Researcher: The target is a DUF4375 domain-containing protein from Myxococcota, possibly just one domain of it, and the binder is a 63-residue minibinder.

Target: MAWAAEWYGRHEPVVDRWLHELEAAQDPSWPAAEHAAFCLVHHRASETDGRPDWEAFDVTGFLFQDLPEGGTVGLQGPVEEFFDHLVEIFRRFVEADLVDAERGEEWLAELTEAREDFLVFFDEERPWEEREAIWLRRLGRERVA

Starting binder: DELEAIFQDFLENVEIPFQRFLSAVERSDSEEEIEDAFRRFLRSVPFNVAYVAFRLRRYARRQ

Predicted starting complex, target first:
């Protein structure tokens, strides 16, 4: 419990700076950025049974299992804006040394590689069969929370 | 107003997985599919509570 508050507190300066830049630029995508920042930080706090860290970050599980289970992707703006802000915020975490540089670069590459699949997976206009095929390819048939 | 939007978003965010669960019950013959939808709904509630808390904390810091 105290660890979660400390964890959120470590990331807040980076998140607040990015959101401030968006608000100052009158960029209407800032709600998607706020939501993306929360999803990243909450994911690690919720998956760790003690002091959170980035060490066990599972990009694929985060994108295709945990985020779909939350059910909120796309509600704070277009999915493209959410995803692009998610990547930018994570990059800023790496730049701020909140994430190990070598592992952070590997995870950024994984995020970038997954972009198209993520956008298709959350596209409500696509048949469920296409979205399910992505889920099965990325996670296998039996991934449940 | 921002506080009102935060609470309205919370209500919508919880309602969507609940409606997905109700749809699964109504149209699915698969116990596994229904159980998955229910688990997604149950997981969504603490997720969205945490999100509201995050947004309210940020709002309070900016006052």
């Amino acid at each position: 419990m105290a660890w979660a508050a400390e964890w959120y507190g470590r990331h807040e300066p980076v998140v607040d700076r990015w959101l401030h830049e968006l608000e100052a630029a009158q960029d209407p995508s800032w709600p998607a950025a706020e939501h993306a920042a929360f999803c990243l930080v909450h994911h690690r706090a919720s998956e760790t049974d003690g002091r959170p860290d980035w060490e066990a970050f599972d990009v694929t599980g985060f994108l295709f299992q945990d985020l779909p289970e939350g059910g909120t992707v796309g509600l704070q703006g277009p999915v493209e804006e959410f995803f692009d802000h998610l990547v930018e915020i994570f990059r800023r975490f790496v730049e701020a040394d909140l994430v190990d540089a070598e592992r952070g670069e590997e995870w950024l590459a994984e995020l970038t590689e997954a972009r198209e699949d993520f956008l298709v997976f959350f596209d409500e206009e696509r048949p469920w069969e296409e979205r399910e095929a992505i889920w099965l390819r990325r996670l296998g048939r039996e991934r449940v929370a | 107003d921002e506080l009102e939007a935060i609470f309205q978003d919370f209500l919508e965010n919880v309602e969507i997985p609940f409606q997905r669960f109700l749809s699964a019950v109504e149209r699915s013959d698969s116990e596994e599919e229904i159980e998955d939808a229910f688990r997604r709904f149950l997981r969504s509630v603490p997720f969205n509570v945490a999100y509201v808390a995050f947004r309210l904390r940020r709002y309070a810091r900016r006052q």

Where is the site?

Modeller: It lies mostly on target helices, with Phe38 among acidic residues such as Glu12, Asp16, Glu34 and Glu69, and extends to a loop bearing Leu75 and Gln76. The binder's second helix makes most of the contacts. All structures and binding effects here are computed, not observed.

Researcher: The opening round makes three swaps in that helix: R40I, R43K and Y51F. Arg40 rests against target Glu69, Arg43 forms a salt bridge with it, and Tyr51 meets target His35 and Phe38. Is the set expected to be affinity-enhancing or affinity-reducing?

Modeller: Expected to be enhancing, so this becomes the incumbent, the best design so far. Ile40 only grazes Glu69, Lys43 keeps the bridge, and Phe51 adds target Glu34 and Gln76. Losing the hydroxyl may let the ring settle better, but no swap can be credited individually.

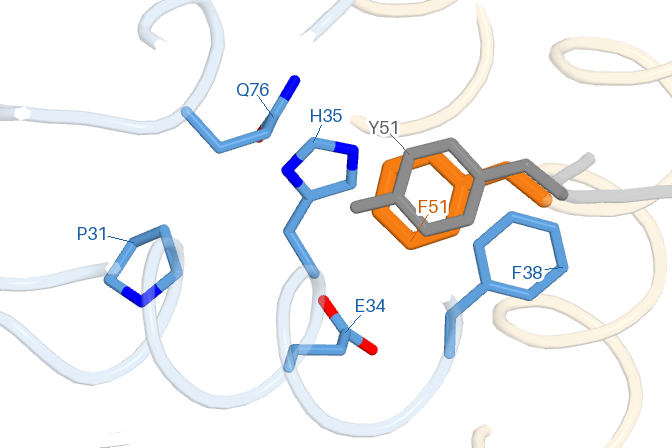
Y51F beside target Glu34, His35, Phe38 and Gln76, with the old side chain gray, the new one orange and target residues blue. Only one of the repeated predictions is pictured each time, with dashes for its possible hydrogen bonds; the text goes by what most predictions agree on, which may be fewer bonds.

Researcher: Next come F51I and R58A. Phe51 has those four neighbours, while Arg58 touches target Leu19 and bridges to Glu23 and Glu34. Is this variant predicted to bind more tightly than the incumbent?

Modeller: No, far less tightly. The binder cannot be placed reliably, so there are no new contacts to interpret. Removing a ring and a charge together may cost too much.

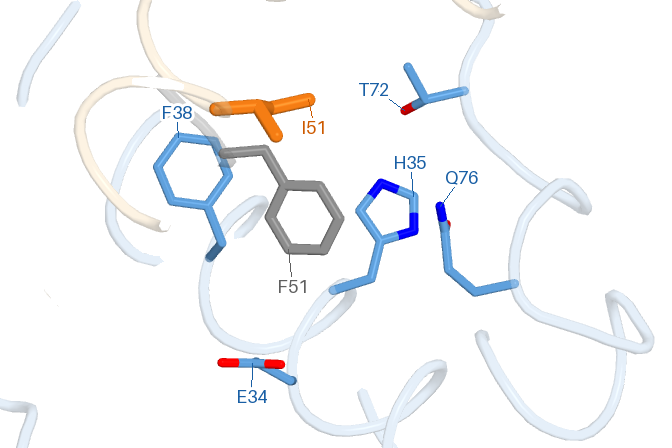
F51I with target Glu34, His35, Phe38 and Gln76.

Researcher: F38L changes the binder's own Phe38, in the second helix, which makes no lasting contact with the target. Is predicted binding worse or better?

Modeller: Better, and the swap is kept. Leu38 has no consistent target partner either, so contacts don't explain the gain.

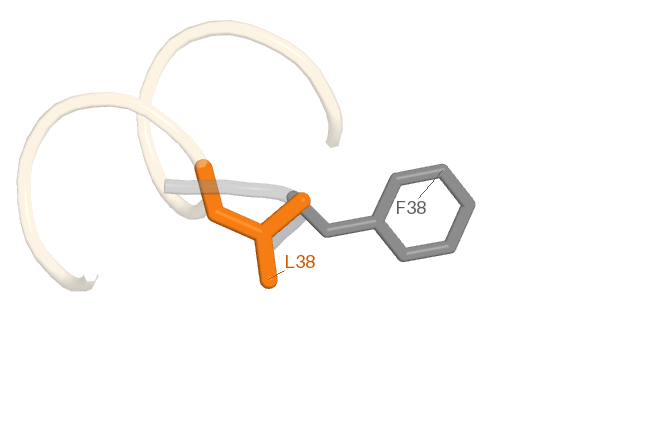
F38L on the binder, with no target residue near enough to draw.

Researcher: Now A50G, A53G and R61K. Ala50 touches target Phe38 and His42, Ala53 has no regular partner, and Arg61 bridges to target Glu12 and Asp16. Should we expect these to enhance or reduce affinity?

Modeller: To reduce it greatly, so the incumbent stays. Lys61 keeps both bridges, Gly50 only brushes Phe38, and Gly53 remains out of contact. Two glycines could loosen the helix, though the three effects aren't separated.

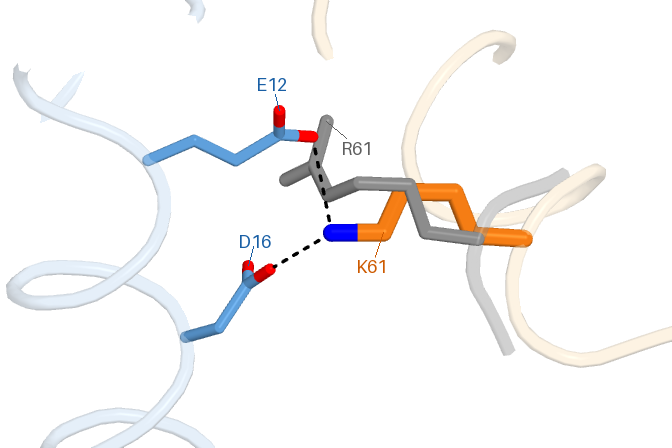
R61K with target Glu12 and Asp16.

Researcher: P17V and P46N replace a proline in each binder helix, neither in sustained contact with the target. Does the model have this variant binding more tightly?

Modeller: Yes, more tightly, and both swaps carry forward. Val17 just reaches target Gly71, while Asn46 gains no partner. Binder Ser44 now hydrogen-bonds to the backbone of target Glu69, and Arg58 bridges to Asp16. Proline lacks the backbone hydrogen that helices use for bonding, so replacing the pair may improve their shape.

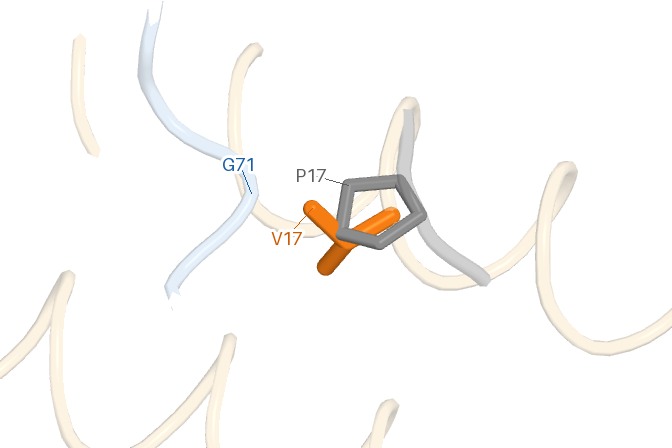
P17V with target Gly71.

Researcher: In the first helix, Asn13 lightly touches target Leu75 and Gln76. Is modelled binding worse or better with N13F?

Modeller: Worse, so it is dropped. The ring lies against target Val73 and Gly74, while binder Ala50 loses target His42 and Phe54 loses Ala37. Extra bulk by the loop may shift the second helix.

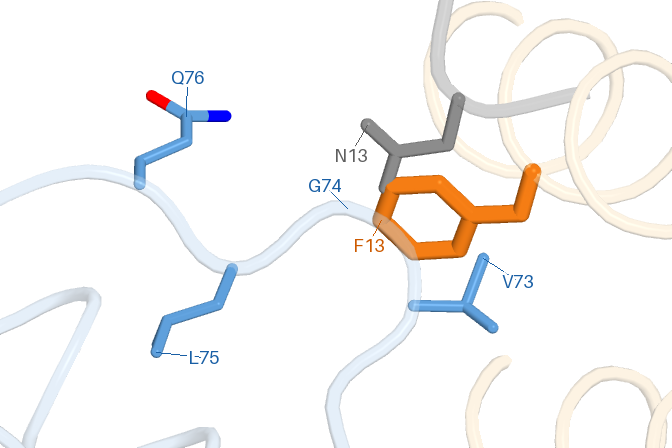
N13F with target Val73, Gly74, Leu75 and Gln76.

Researcher: Phe47, in the second helix, contacts target Phe38, Cys39, His42, Gly70 and Thr72. Is F47V expected to be affinity-enhancing or affinity-reducing?

Modeller: Expected to be enhancing, giving a new incumbent. Val47 keeps only Phe38 and Gly70. The lost contacts don't account for a gain, but the ring may have been crowded there. Touching more of the target need not mean fitting it better.

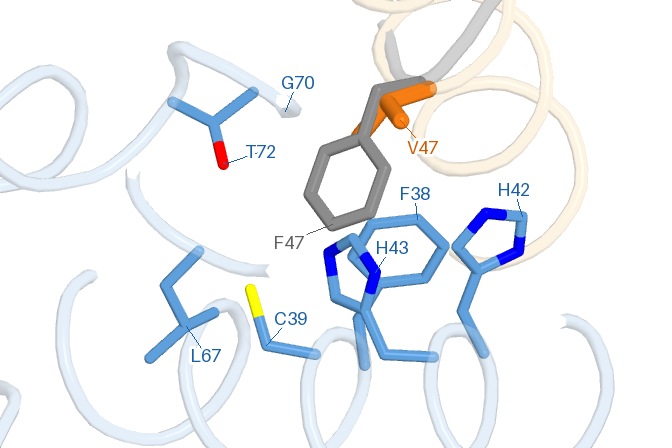
F47V with target Phe38, Cys39, His42, Gly70 and Thr72.

Researcher: Further along that helix, Phe54 nestles among target Tyr8, Glu34, Ala37 and Phe38. Is the F54K variant predicted to bind more tightly than the incumbent?

Modeller: No, much less tightly. Lys54 keeps Phe38 and bridges to target Glu12, but binder Arg57 loses its own bridge to Glu12. The new charge seems to displace an existing pairing while leaving a largely nonpolar pocket underfilled.

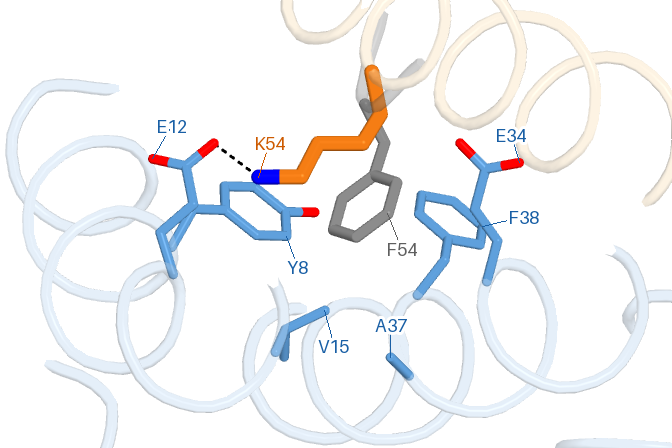
F54K with target Tyr8, Glu12, Glu34, Ala37 and Phe38.

Researcher: Ile16, in the first helix, leans on target Leu75. Is predicted binding worse or better with I16V?

Modeller: Neither; it is about unchanged, and Ile16 stays. The shorter valine no longer holds Leu75, which suggests that this contact contributes little.

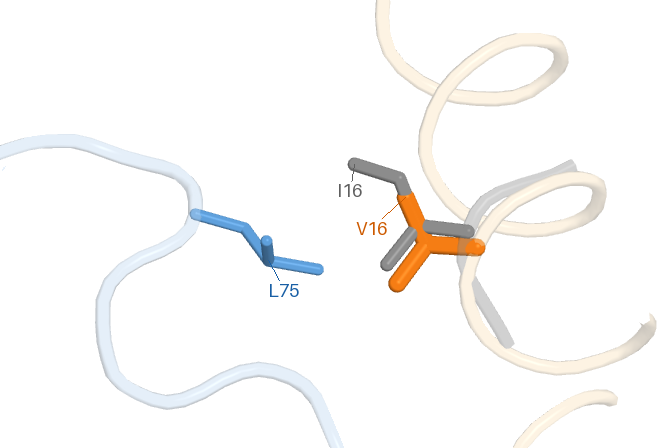
I16V with target Leu75.

Researcher: Arg58 currently touches target Leu19 and bridges to Glu34. Is R58K expected to enhance or reduce affinity?

Modeller: Expected to do neither, so the arginine remains. Lys58 keeps both partners, and binder Arg62 gains a bridge to target Glu23. Either long, positive side chain appears to serve.

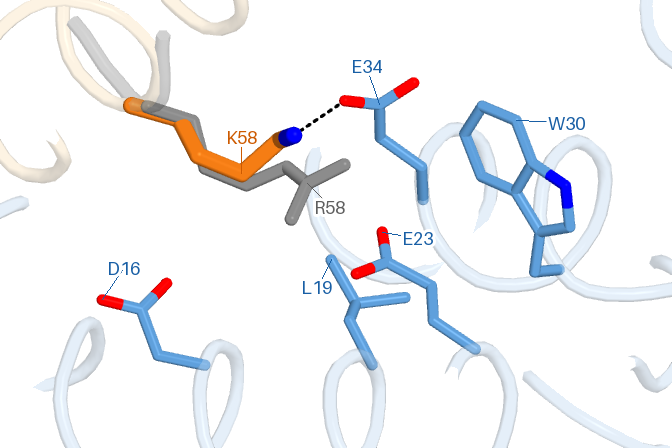
R58K with target Asp16, Leu19, Glu23 and Glu34.

Researcher: Take R58D with R61H. Arg58 has the same partners, and Arg61 pairs with target Glu12 and Asp16. Does the prediction show tighter binding?

Modeller: No, far weaker, and both are discarded. Asp58 puts a negative charge near target Asp16 and Glu34, and His61 loses both bridges. Repulsion and lost attraction probably combine, in unknown shares.

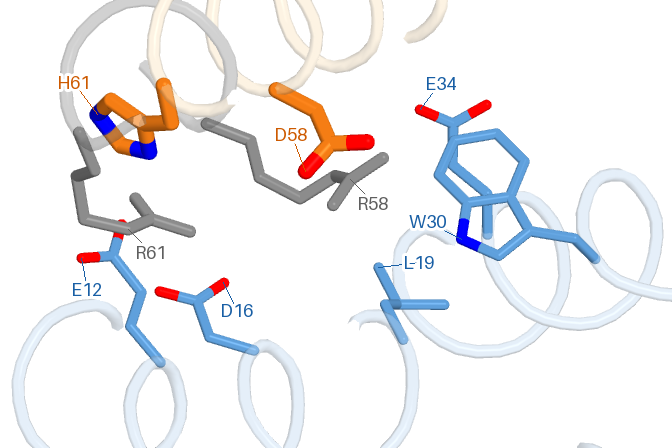
R58D and R61H with target Glu12, Asp16, Leu19 and Glu34.

Researcher: E33D comes with F54Q. Binder Glu33, in the second helix, has no regular target contact, while Phe54 occupies the pocket by target Tyr8 and Phe38. Is computed binding worse or better?

Modeller: Much worse, so neither is kept. Asp33 still has no partner, Gln54 retains only Phe38, and binder Arg57 again loses target Glu12. The resemblance to F54K points toward the missing ring, though E33D can't be excluded.

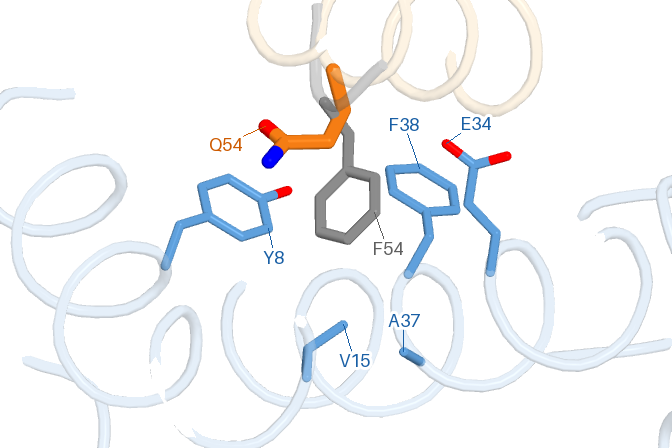
F54Q with target Tyr8, Glu34, Ala37 and Phe38.

Researcher: F54W puts a larger ring where Phe54 meets target Tyr8, Glu34, Ala37 and Phe38. Is that expected to be affinity-enhancing or affinity-reducing?

Modeller: Expected to be strongly reducing; Phe54 stays. Trp54 reaches target Val15 but gives up Tyr8, and binder Arg58 leaves target Leu19 and picks up Asp16. The pocket seems to select for size and shape as well as aromatic character.

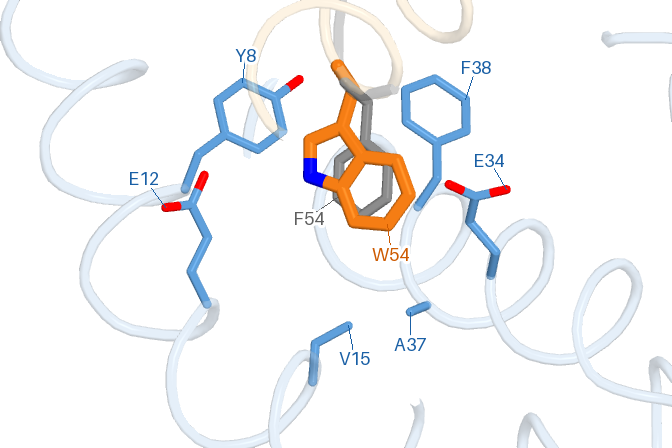
F54W with target Tyr8, Val15, Glu34, Ala37 and Phe38.

Researcher: Now R39I and R58M, both in the second helix. Arg39 bridges to target Glu69, and Arg58 to Glu34 while touching Leu19. Is this variant modelled as binding more tightly?

Modeller: No, less tightly, so both arginines stay. Ile39 loses contact, Met58 lies against target Glu12, Val15 and Asp16, and binder Arg61 loses its Asp16 bridge. Nonpolar contact apparently doesn't repay the lost charge pairs, though neither swap is isolated.

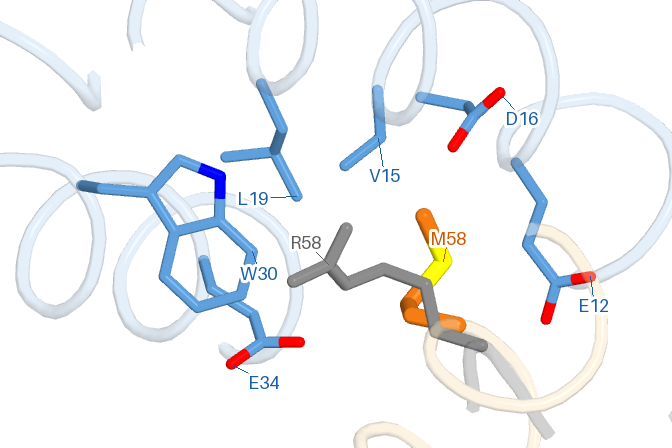
R58M with target Glu12, Val15, Asp16, Leu19 and Glu34.

Researcher: Consider N13M, F51W and R55L. Asn13 now rests on target Leu75, Phe51 meets Glu34, His35, Phe38 and Gln76, and Arg55 bridges to Glu34. Is predicted binding worse or better?

Modeller: Worse, and the incumbent holds. Met13 adds target Thr72, Trp51 keeps the same neighbours, and Leu55 touches Glu34 without a bridge. Binder Phe54 also loses target Ala37. Either added bulk or the missing charge could be responsible.

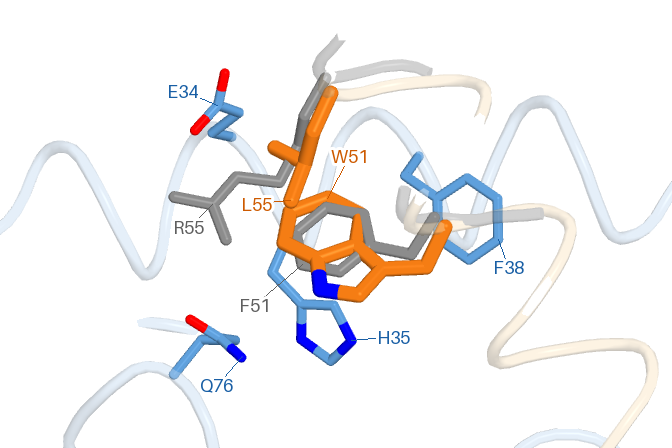
F51W and R55L with target Glu34, His35, Phe38 and Gln76.

Researcher: F54Y adds a hydroxyl to the ring lying among target Tyr8, Glu34, Ala37 and Phe38. Is it expected to enhance or reduce affinity?

Modeller: Expected to do neither appreciably, so Phe54 is retained. Tyr54 holds Tyr8 and Phe38, though not Glu34 or Ala37. Among the replacements here, only tyrosine keeps Tyr8, which suggests that a single ring spanning those two target aromatics is what matters.

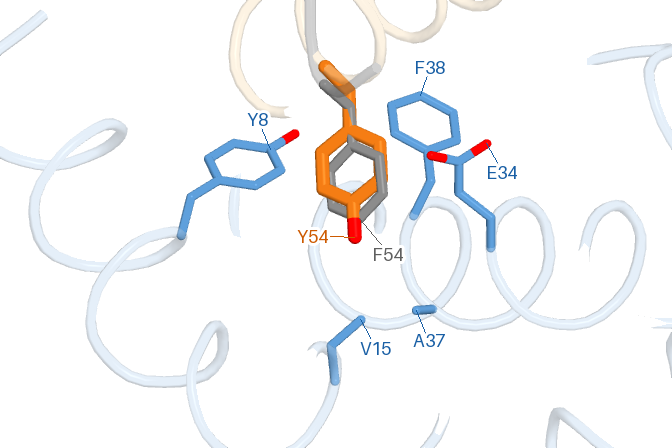
F54Y with target Tyr8, Glu34, Ala37 and Phe38.

Researcher: Next are D9Y, A50W and R58K. Asp9, in the first helix, grazes target Gln76, Ala50 sits against Phe38, and Arg58 contacts Leu19 and Glu34. Is tighter binding predicted?

Modeller: No, far weaker, so the set is rejected. Tyr9 still only skims Gln76, and Lys58 keeps its Glu34 bridge. Trp50 spreads across target Met1, Tyr8, Phe38 and His42, while binder Phe54 loses Ala37. Since R58K alone is about neutral, I suspect crowding by Trp50, without clearing D9Y.

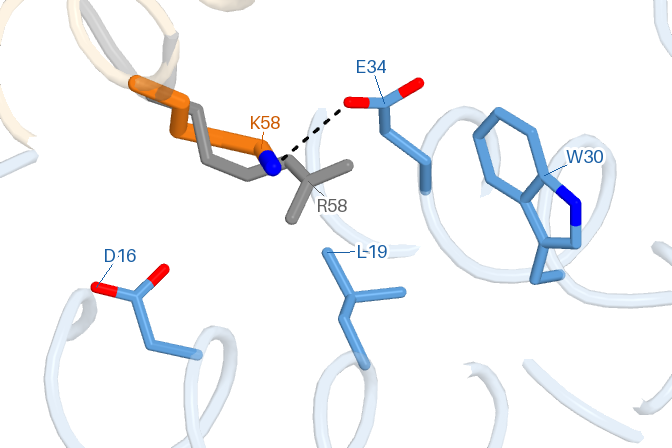
R58K with target Asp16, Leu19, Trp30 and Glu34.

Researcher: F51L replaces the ring that touches target Glu34, His35, Phe38 and Gln76. Is modelled binding worse or better?

Modeller: Worse, so Phe51 stays. Leu51 reaches only Phe38. Leucine is hydrophobic too, but probably lacks the broad, flat face needed to cover this patch.

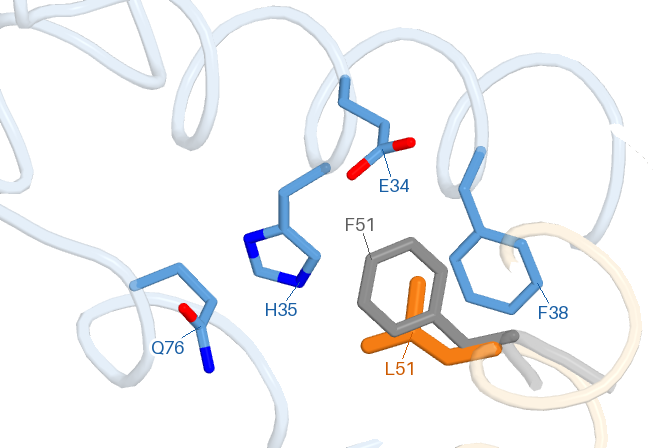
F51L with target Glu34, His35, Phe38 and Gln76.

Researcher: Which design comes out best overall?

Modeller: The one carrying P17V, F38L, R40I, R43K, P46N, F47V and Y51F. It is predicted to bind far better than the start, with a confidently modelled interface.

Final binder: DELEAIFQDFLENVEIVFQRFLSAVERSDSEEEIEDALRIFLKSVNVNVAFVAFRLRRYARRQ

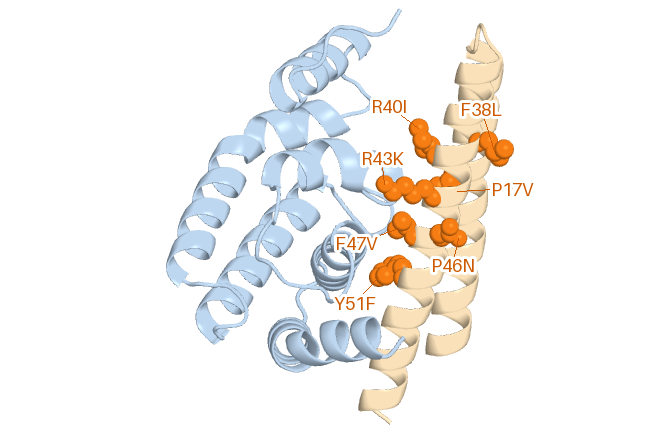
The whole final complex, with the target pale blue, the binder pale orange and side chains that differ from the start as orange spheres.

Researcher: So what does this target want from a binder?

Modeller: The predictions favor a helix that surrounds target Phe38 with well-sized nonpolar side chains: valine over phenylalanine at binder position 47, alanine at 50, phenylalanine at 51, and phenylalanine or tyrosine at 54. The preference at 50 is less certain, because it changes only alongside other swaps.

Around that core they favor positive charges. Binder Arg39 and Lys43 face target Glu69, Arg55 and either arginine or lysine at 58 face Glu34, Arg57 faces Glu12, and Arg61 faces Glu12 and Asp16. Away from the core, they favor leucine at binder position 38 and replacing the two helical prolines.

They disfavor lysine or tryptophan at 54, leucine at 51 and phenylalanine at 13. On the evidence of combined swaps, it also looks best to avoid glutamine at 54, glycines in the second helix, and neutral or negative replacements for the charges facing the target's acidic residues.